Substitutions in a minibinder against ArdA

The target is the antirestriction protein ArdA from Paenibacillus flagellatus.

Target sequence: MVEIKVYISNLAKYNDGELVGDWITLPTDSEILESFIEKILGEDDEYAIHDYEAFFSIYEFDNPYKLNELLQQLKSYDSRLIQSLFYNLSSLEDVLRVLGSGEYSCYYDMESMQDVGL

Starting binder sequence: QIIISIFDSAAVLRILQYLNPEEQEPFRDARPIARFLAYRIRRVREDGDDDDDDEEVEEIIEEMLQELRDALAILDPDTANYIITQLVRMLLNN

Co-folded model of the target and the binder:
Amino acid sequence: MVEIKVYISNLAKYNDGELVGDWITLPTDSEILESFIEKILGEDDEYAIHDYEAFFSIYEFDNPYKLNELLQQLKSYDSRLIQSLFYNLSSLEDVLRVLGSGEYSCYYDMESMQDVGL
Amino acid sequence: QIIISIFDSAAVLRILQYLNPEEQEPFRDARPIARFLAYRIRRVREDGDDDDDDEEVEEIIEEMLQELRDALAILDPDTANYIITQLVRMLLNN
């Protein structure tokens, strides 16, 4: 199972000289993510991702809801398979597309040859 | 005049909250805190360059660094050193 972590900051507070933000682990329930972000924002309306722990790059203005949705769909697959496919495809959307089609055996074979590890 | 307190209530509370007495993995907030501190230091220099005396800006920065040293003294040395290292990296990569 693949899990990532993102630190989400309230931008209005950040620009006003206050650090308001916290870590959340994805994937999580959509209602939990929504409540988490609402708590960070309060009455404000802009947030950003200011740090992360993941095997892929996450950018400041990436959408955490979209990211959560993609990771929810990847939840049932083996994490080594996901990372192997990502190494070759460089896109979570493409990883999910290949997994849904069942074409991932050729990528797994390529990754196994590279992992011979000499 | 800009008084940058690295240790206003929110920033200090976040550092102290992470010092929960439960045994924890490495302090995950170190980089977000360092990023935030770097942002505040840059704002002091940018806002001061147009209107403030350079001596006043440097005095504000020195007070801020002293408050940082004092606040970091309550952290374990490895966590404090990591925060300082990340802050320096972020300021140099400006």
């Amino acid at each position: 199972m693949v899990e990532i972590k993102v630190y989400i900051s309230n931008l209005a507070k950040y620009n006003d000289g206050e650090l308001v933000g916290d870590w959340i682990t994805l994937p999580t329930d959509s209602e939990i993510l929504e409540s988490f972000i609402e708590k960070i924002l309060g009455e404000d309306d802009e947030y950003a991702i200011h740090d992360y722990e993941a095997f892929f790059s996450i950018y400041e203005f990436d959408n955490p809801y979209k990211l959560n949705e993609l990771l929810q769909q990847l939840k049932s697959y083996d994490s080594r398979l996901i990372q192997s496919l990502f190494y070759n495809l460089s896109s979570l959307e493409d990883v999910l597309r290949v997994l849904g089609s069942g074409e991932y055996s050729c990528y797994y074979d390529m990754e196994s040859m590279q992992d011979v590890g000499l | 005049q800009i008084i940058i307190s690295i240790f206003d209530s929110a920033a200090v509370l976040r550092i102290l909250q992470y010092l929960n007495p439960e045994e924890q993995e490495p302090f995950r907030d170190a980089r977000p805190i360092a990023r935030f501190l770097a942002y505040r230091i840059r704002r002091v220099r940018e806002d001061g360059d147009d209107d403030d005396d350079d001596e006043e800006v440097e005095e504000i920065i020195e007070e801020m660094l002293q408050e940082l040293r004092d606040a970091l003294a309550i952290l374990d040395p490895d966590t404090a050193n990591y925060i300082i290292t990340q802050l320096v990296r972020m300021l140099l990569n400006n």

All structures and binding outcomes here are computational predictions, and none has been measured.

Binder Asp29, in helix 2, hydrogen-bonds to target Trp23. D29Q: keep or toss, going by predicted binding?

Result: Keep; predicted binding improves greatly, and D29Q is carried forward. Gln29 only grazes target Asp22 and Trp23, but the binder shifts and its N-terminal loop gains a hold. Binder Ile3 meets target Glu53, while Ile4 rests on target Tyr52 and forms a backbone-to-backbone hydrogen bond with Ala54. The gain probably comes from this new seating.

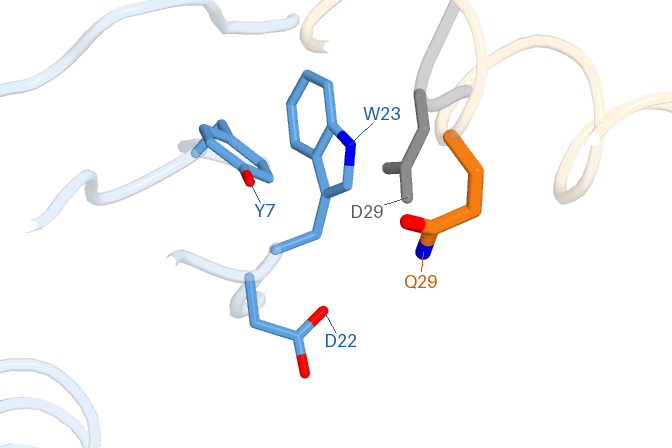
D29Q, with the old side chain gray, the new one orange, and target Tyr7, Asp22 and Trp23 blue. Here and below, any dashes link polar atoms that lie close in one sampled model; only those that persist from model to model count as bonds in the text.

Binder Ile2, in that loop, brushes target Ala54 and Phe55. Would the I2R mutant bind less well than the best design so far?

Result: Yes, it is predicted to bind far less well. Arg2 finds no lasting contact, the binder moves, and the new contacts of its Ile3 and Ile4 disappear. A charged residue here may unsettle the loop.

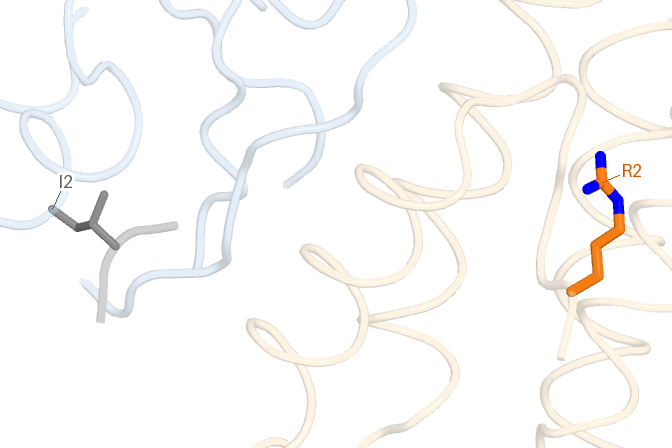
I2R, with the old binder laid onto the new pose and no target residue close enough to draw.

Binder Ile4 lies against target Tyr52, Phe55 and Phe56. Binder Arg28, in helix 2, touches target Lys5 and Trp23 and forms a salt bridge with Glu53. Before I order I4L/R28Y, does it hurt binding?

Result: Yes, predicted binding suffers badly. The mutant cannot be placed reliably on the target, so its contacts are unknown and neither substitution can be singled out.

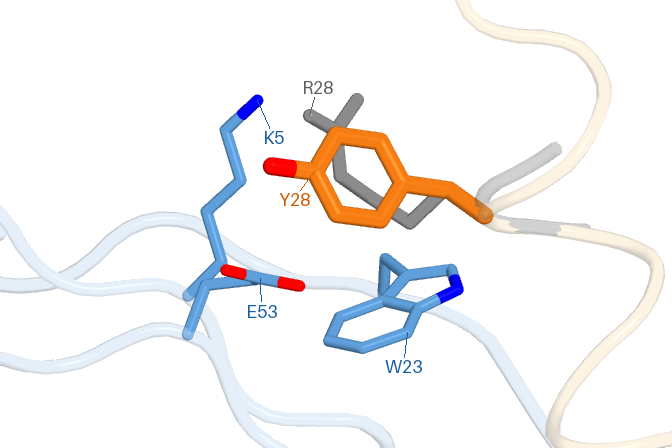
R28Y with target Lys5, Trp23 and Glu53.

Binder Arg42, in helix 2, has no stable contact with the target. Is the R42K mutant predicted to bind more strongly?

Result: No, it appears comparable and is not kept. Lys42 also stays free of the target, though binder Arg43 gains a hydrogen bond to the backbone of target Asn15. Exchanging positive side chains outside the interface probably matters little.

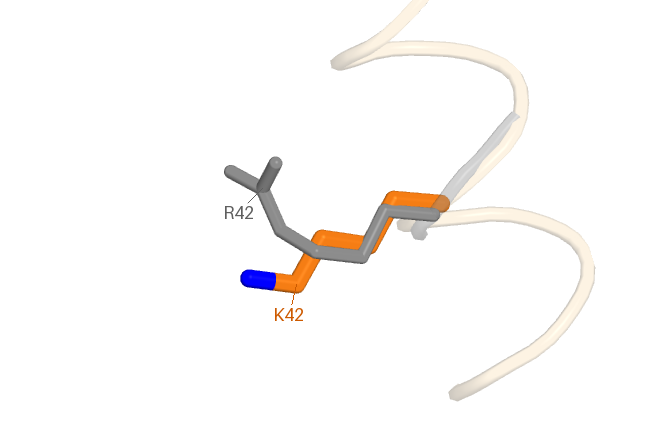
R42K, with no target residue close enough to draw.

Binder Ser5, in the loop, hydrogen-bonds to target Asp51. Binder Arg31, in helix 2, touches target Trp23 and forms salt bridges with Asp51 and Glu53. Does binding rise after S5L/R31H?

Result: No, predicted binding falls steeply. Leu5 loses touch with the target, and His31 hydrogen-bonds to target Asp51 but makes neither salt bridge. The binder shifts, shedding contacts at its Ile3 and Ile4. Lost charge pairing is a plausible cause, though either substitution could contribute.

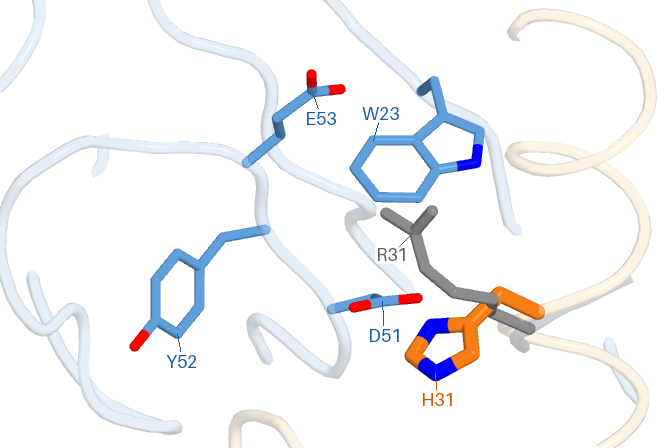
R31H with target Trp23, Asp51, Tyr52 and Glu53.

Binder Tyr18, in helix 1, and Arg40, in helix 2, make no lasting target contacts. Does the Y18M/R40Q mutant retain less affinity than the best design so far?

Result: No, it is predicted to hold more, and both substitutions join D29Q. Met18 stays off the target, and Gln40 only skims target Tyr14 and Gly17. Binder Ser5 and Arg31 gain hydrogen bonds with target Tyr52, as does binder Phe36 with target Tyr14, while bonds to target Asp51 and Asn15 are lost. The benefit seems indirect and cannot be assigned to either substitution.

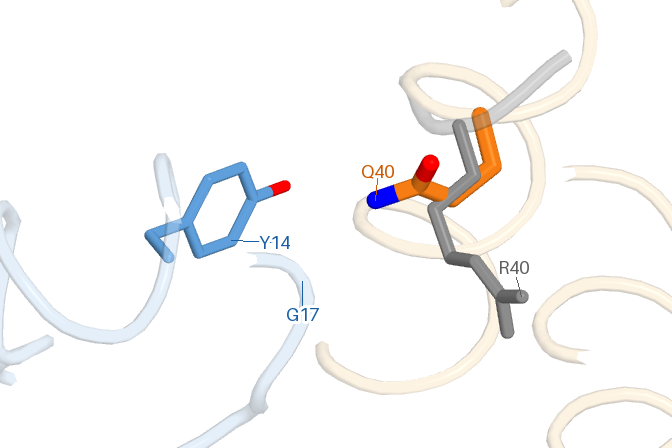
R40Q with target Tyr14 and Gly17.

Binder Arg31 now bonds to the backbone of target Tyr52 while bridging Asp51 and Glu53. R31V: keep or toss, binding-wise?

Result: Toss; predicted binding worsens greatly. Val31 merely leans on target Asp51, and binder Ile3 and Ile4 lose contacts. This single substitution suggests that the acidic patch needs a long, positive side chain, which neither valine nor histidine supplies.

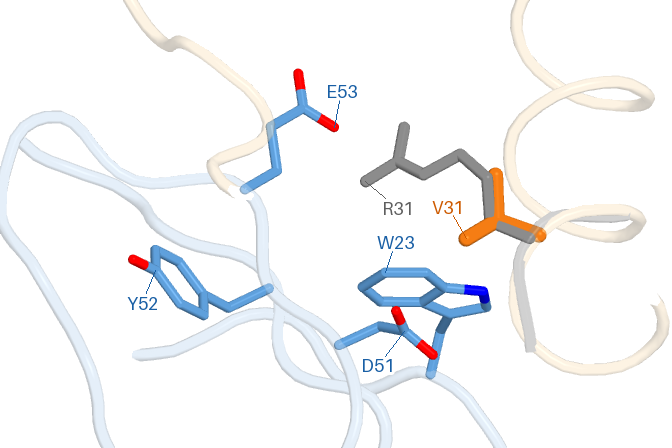
R31V with target Trp23, Asp51, Tyr52 and Glu53.

The backbone of binder Ser5 bonds to target Tyr52, and binder Arg28 pairs with target Glu53. Would the S5A/R28K mutant bind less well than the best design so far?

Result: Yes, much less well in the prediction. Lys28 still touches target Lys5, Trp23 and Glu53 but lacks the salt bridge. Ala5 only grazes target Asp51 and Tyr52, and binder Ile4 loses much of its grip. Lysine may lack the geometry of arginine, or the loop may need serine.

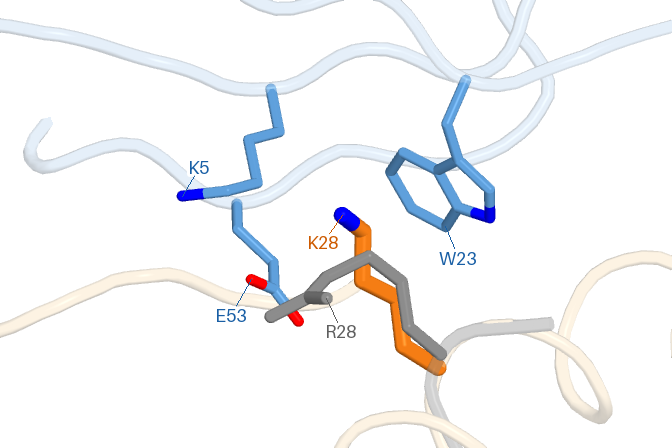
R28K with target Lys5, Trp23 and Glu53.

In helix 2, binder Ile33 touches target Leu19, while binder Arg35 hydrogen-bonds to target Tyr14 and His50 and pairs with Glu60. Before I33G/R35E goes on the order sheet, does it hurt binding?

Result: Yes, computed binding suffers severely, and no dependable bound arrangement emerges. Glu35 might be repelled by target Glu60, and glycine might loosen the helix, but there are no contacts to confirm either idea.

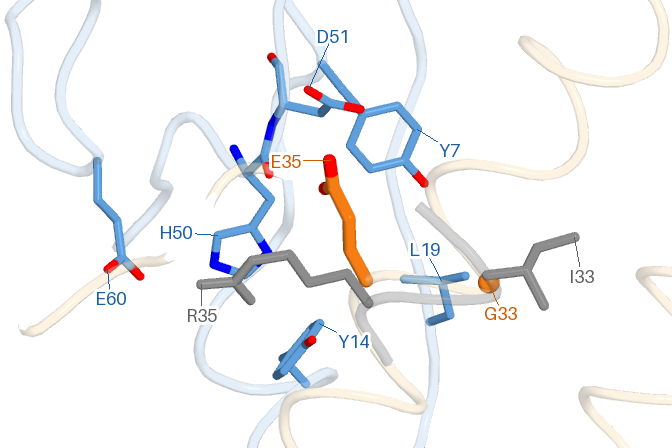
I33G/R35E laid onto the earlier design's pose, with target Tyr7, Tyr14, Leu19, His50, Asp51 and Glu60.

Binder Ile4 sits among target Tyr52, Phe55 and Phe56. Binder Phe36, in helix 2, covers target Tyr14, Gly17, Glu18 and Leu19. Is the I4N/F36R mutant predicted to bind more strongly?

Result: No, it appears to bind far more weakly. The binder moves, bringing Asn4 to target Tyr59 and Glu60 and leaving Arg36 with only target Leu19. Both substitutions put polar groups where hydrophobic ones were packed, so either could explain the loss.

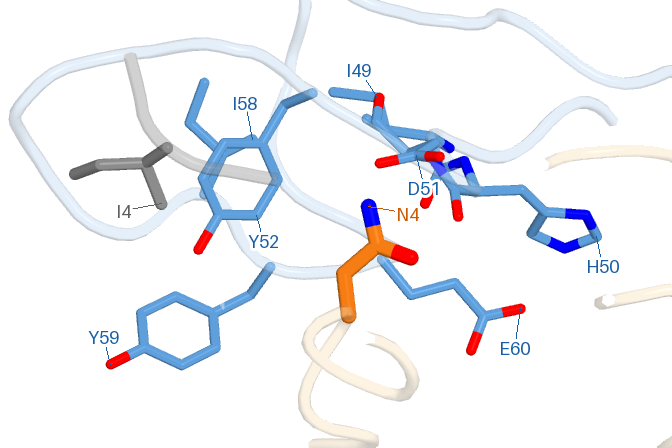
I4N, with the old binder laid onto the new pose and target residues including Tyr52, Tyr59 and Glu60.

Through their backbones, binder Ile4 and Ser5 bond to target Ala54 and Tyr52, respectively. Does binding rise after I4Y/S5V?

Result: No, modelled binding falls. Tyr4 keeps that bond and the aromatic neighbours, while Val5 loses its bond and rests on target Glu53. Binder Arg31 and Arg35 also lose bonds to the target backbone. The thinner hydrogen-bond network may be the cost, whichever substitution causes it.

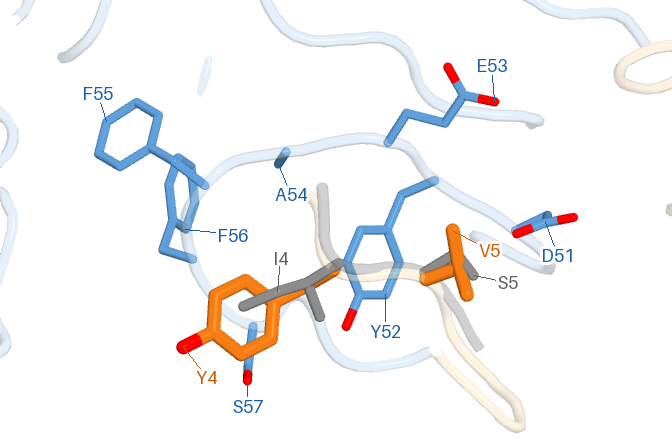
I4Y/S5V with the target stretch from Asp51 to Ser57.

Binder Arg28 forms its salt bridge with target Glu53, and binder Ile60, in helix 3, touches target Gly17. Does the R28E/I60E mutant retain less affinity than the best design so far?

Result: Yes, it is expected to retain far less. Binder Glu28 pairs with target Lys5 but sits near the negative Glu53, and binder Glu60 has no lasting contact. Repulsion, lost packing or both probably outweigh the new salt bridge.

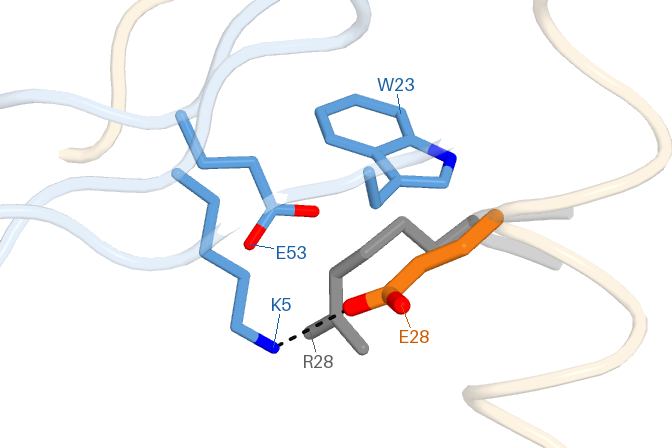
R28E with target Lys5, Trp23 and Glu53.

Binder Gln29 makes only glancing contact with target Trp23. Q29N: keep or toss, binding-wise?

Result: Toss; predicted binding worsens sharply. Asn29 brushes target Tyr7 and Trp23, the binder shifts, and the loop contacts gained with D29Q vanish. Aspartate and asparagine are both shorter than glutamine, so length may matter more than charge, although the local contacts do not explain why.

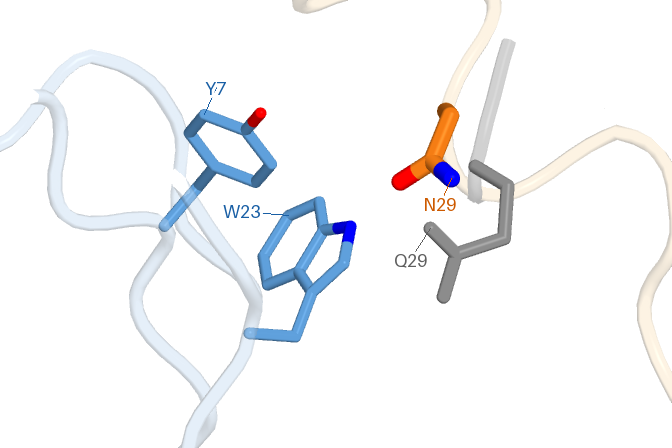
Q29N with target Tyr7 and Trp23.

Binder Ile6, in the loop, lies against target Asp51 and Tyr52 and bonds to Asp51 through its backbone. Would the I6F mutant bind less well than the best design so far?

Result: Yes, it is predicted to bind less well. Phe6 keeps those contacts and also reaches target Ile49, His50, Ile58, Tyr59 and Glu60. However, binder Ser5 switches its bond from target Tyr52 to Asp51, and binder Arg31 and Arg35 lose bonds to target Tyr52 and Tyr14. The ring seems to gain contact at its neighbours' expense.

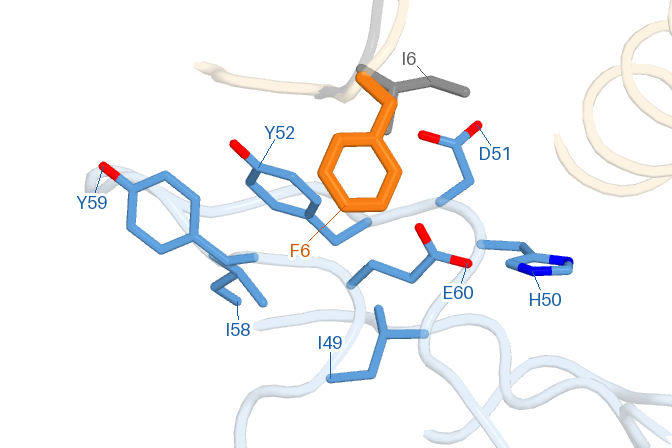
I6F with target Ile49 to Tyr52 and Ile58 to Glu60.

Binder Tyr39, in helix 2, rests against target Tyr14. Before I order Y39F, does it hurt binding?

Result: No, it is predicted to be essentially neutral, and Tyr39 stays. Phe39 makes the same contact, suggesting that the hydroxyl is dispensable.

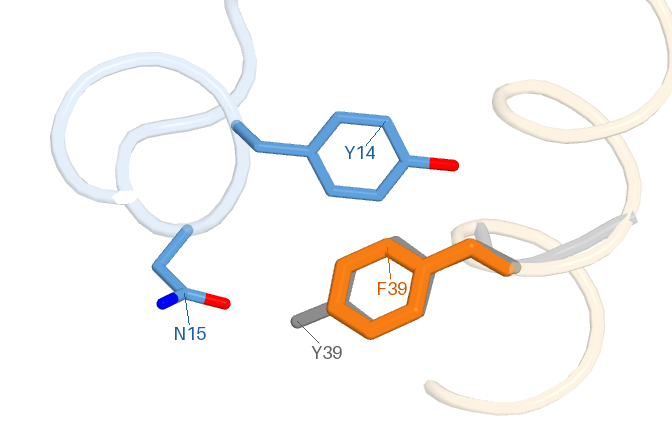
Y39F with target Tyr14 and Asn15.

Binder Arg35 makes polar links to target Tyr14, His50 and Glu60. Is the R35L mutant predicted to bind more strongly?

Result: No, it appears to bind more weakly. Leu35 still lies against target His50, but the hydrogen bonds and salt bridge are gone. Packing alone apparently cannot replace the positive, hydrogen-donating tip of arginine.

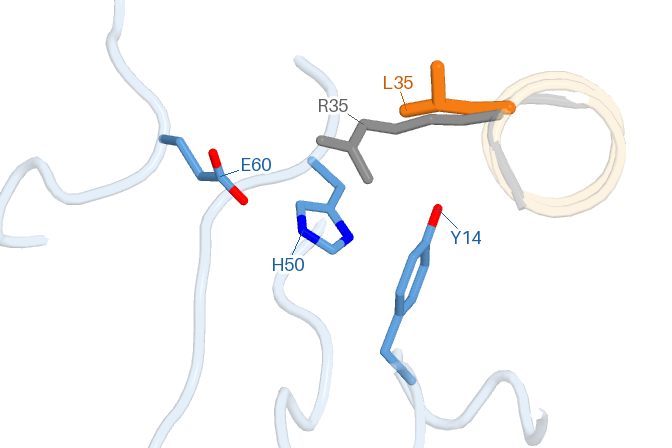
R35L with target Tyr14, His50 and Glu60.

Binder Ile6 touches target Asp51 and Tyr52 with a side chain that branches next to the backbone. Does binding rise after I6L?

Result: No, predicted binding falls. Leu6 adds contact with target His50, but binder Ser5 rearranges its bonds, binder Arg31 loses its bond to target Tyr52, and binder Arg35 loses its salt bridge to target Glu60. As with phenylalanine, losing that branch may change how the loop sits.

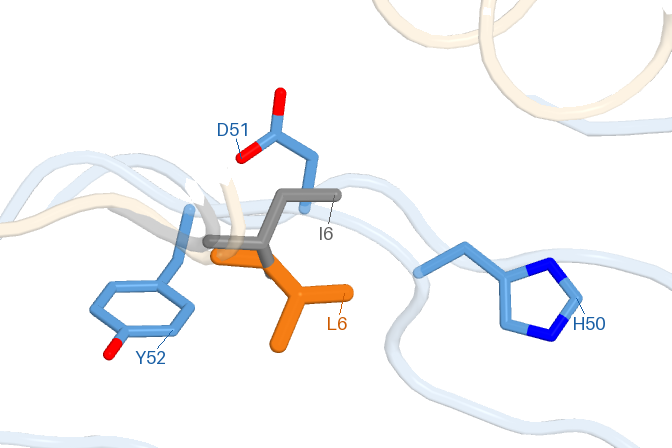
I6L with target His50, Asp51 and Tyr52.

Binder Ile6 adjoins target Asp51 and Tyr52, and binder Phe36 spans target Tyr14 and Gly17 to Leu19. Does the I6M/F36V mutant retain less affinity than the best design so far?

Result: Yes, it is computed to retain less. Met6 spreads to target Ile49, His50, Tyr59 and Glu60, again with disturbed bonds to target Tyr52. The smaller Val36 keeps only target Tyr14 and Gly17 and loses its backbone hydrogen bond. Either change could account for the decline.

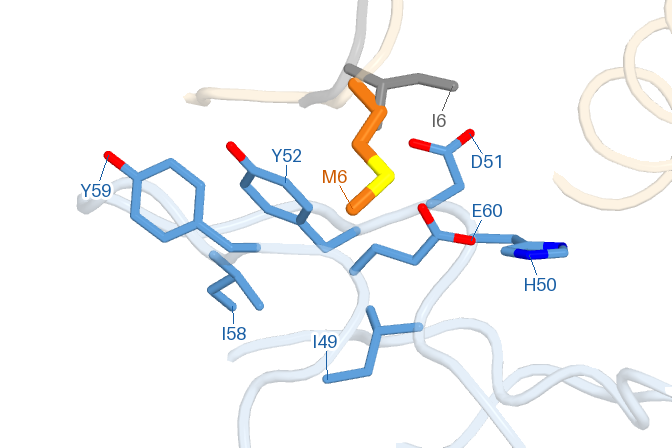
I6M with target Ile49 to Tyr52 and Ile58 to Glu60.

The best design overall carries Y18M/D29Q/R40Q. It is predicted to bind far better than the starting binder, with a confidently modelled interface.

Final binder sequence: QIIISIFDSAAVLRILQMLNPEEQEPFRQARPIARFLAYQIRRVREDGDDDDDDEEVEEIIEEMLQELRDALAILDPDTANYIITQLVRMLLNN

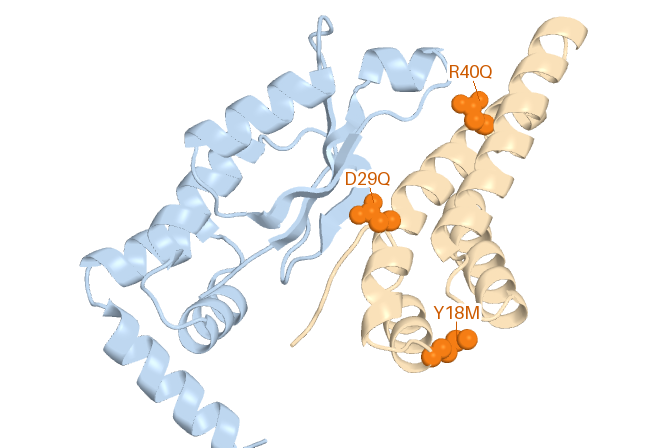
The final complex, with the target pale blue, the binder pale orange and the side chains changed by Y18M/D29Q/R40Q as orange spheres.

What does this target want from a binder? The predictions favor arginines along helix 2 facing its acidic residues: binder Arg28 for target Glu53, Arg31 for target Asp51 and Glu53, and Arg35 for target Glu60. Single substitutions support this at positions 31 and 35, whereas position 28 changes only alongside others. On the same helix, the favored design sets Pro32 against target Tyr7 and Trp23, Ile33 and Phe36 against target Leu19, and Phe36 and an aromatic ring at 39 against target Tyr14.

The predictions also favor a binder loop laid along target Asp51 to Phe56, with hydrophobic Ile4 among the aromatic rings, Ser5 bonding through its backbone, and isoleucine at positions 2 and 6. Glutamine at binder position 29 appears to support this seating despite hardly touching the target. They argue against shortening that glutamine, removing or reversing the interface arginines' charges, putting polar residues at the hydrophobic contacts, and adding contact at position 6 at the cost of neighbouring hydrogen bonds.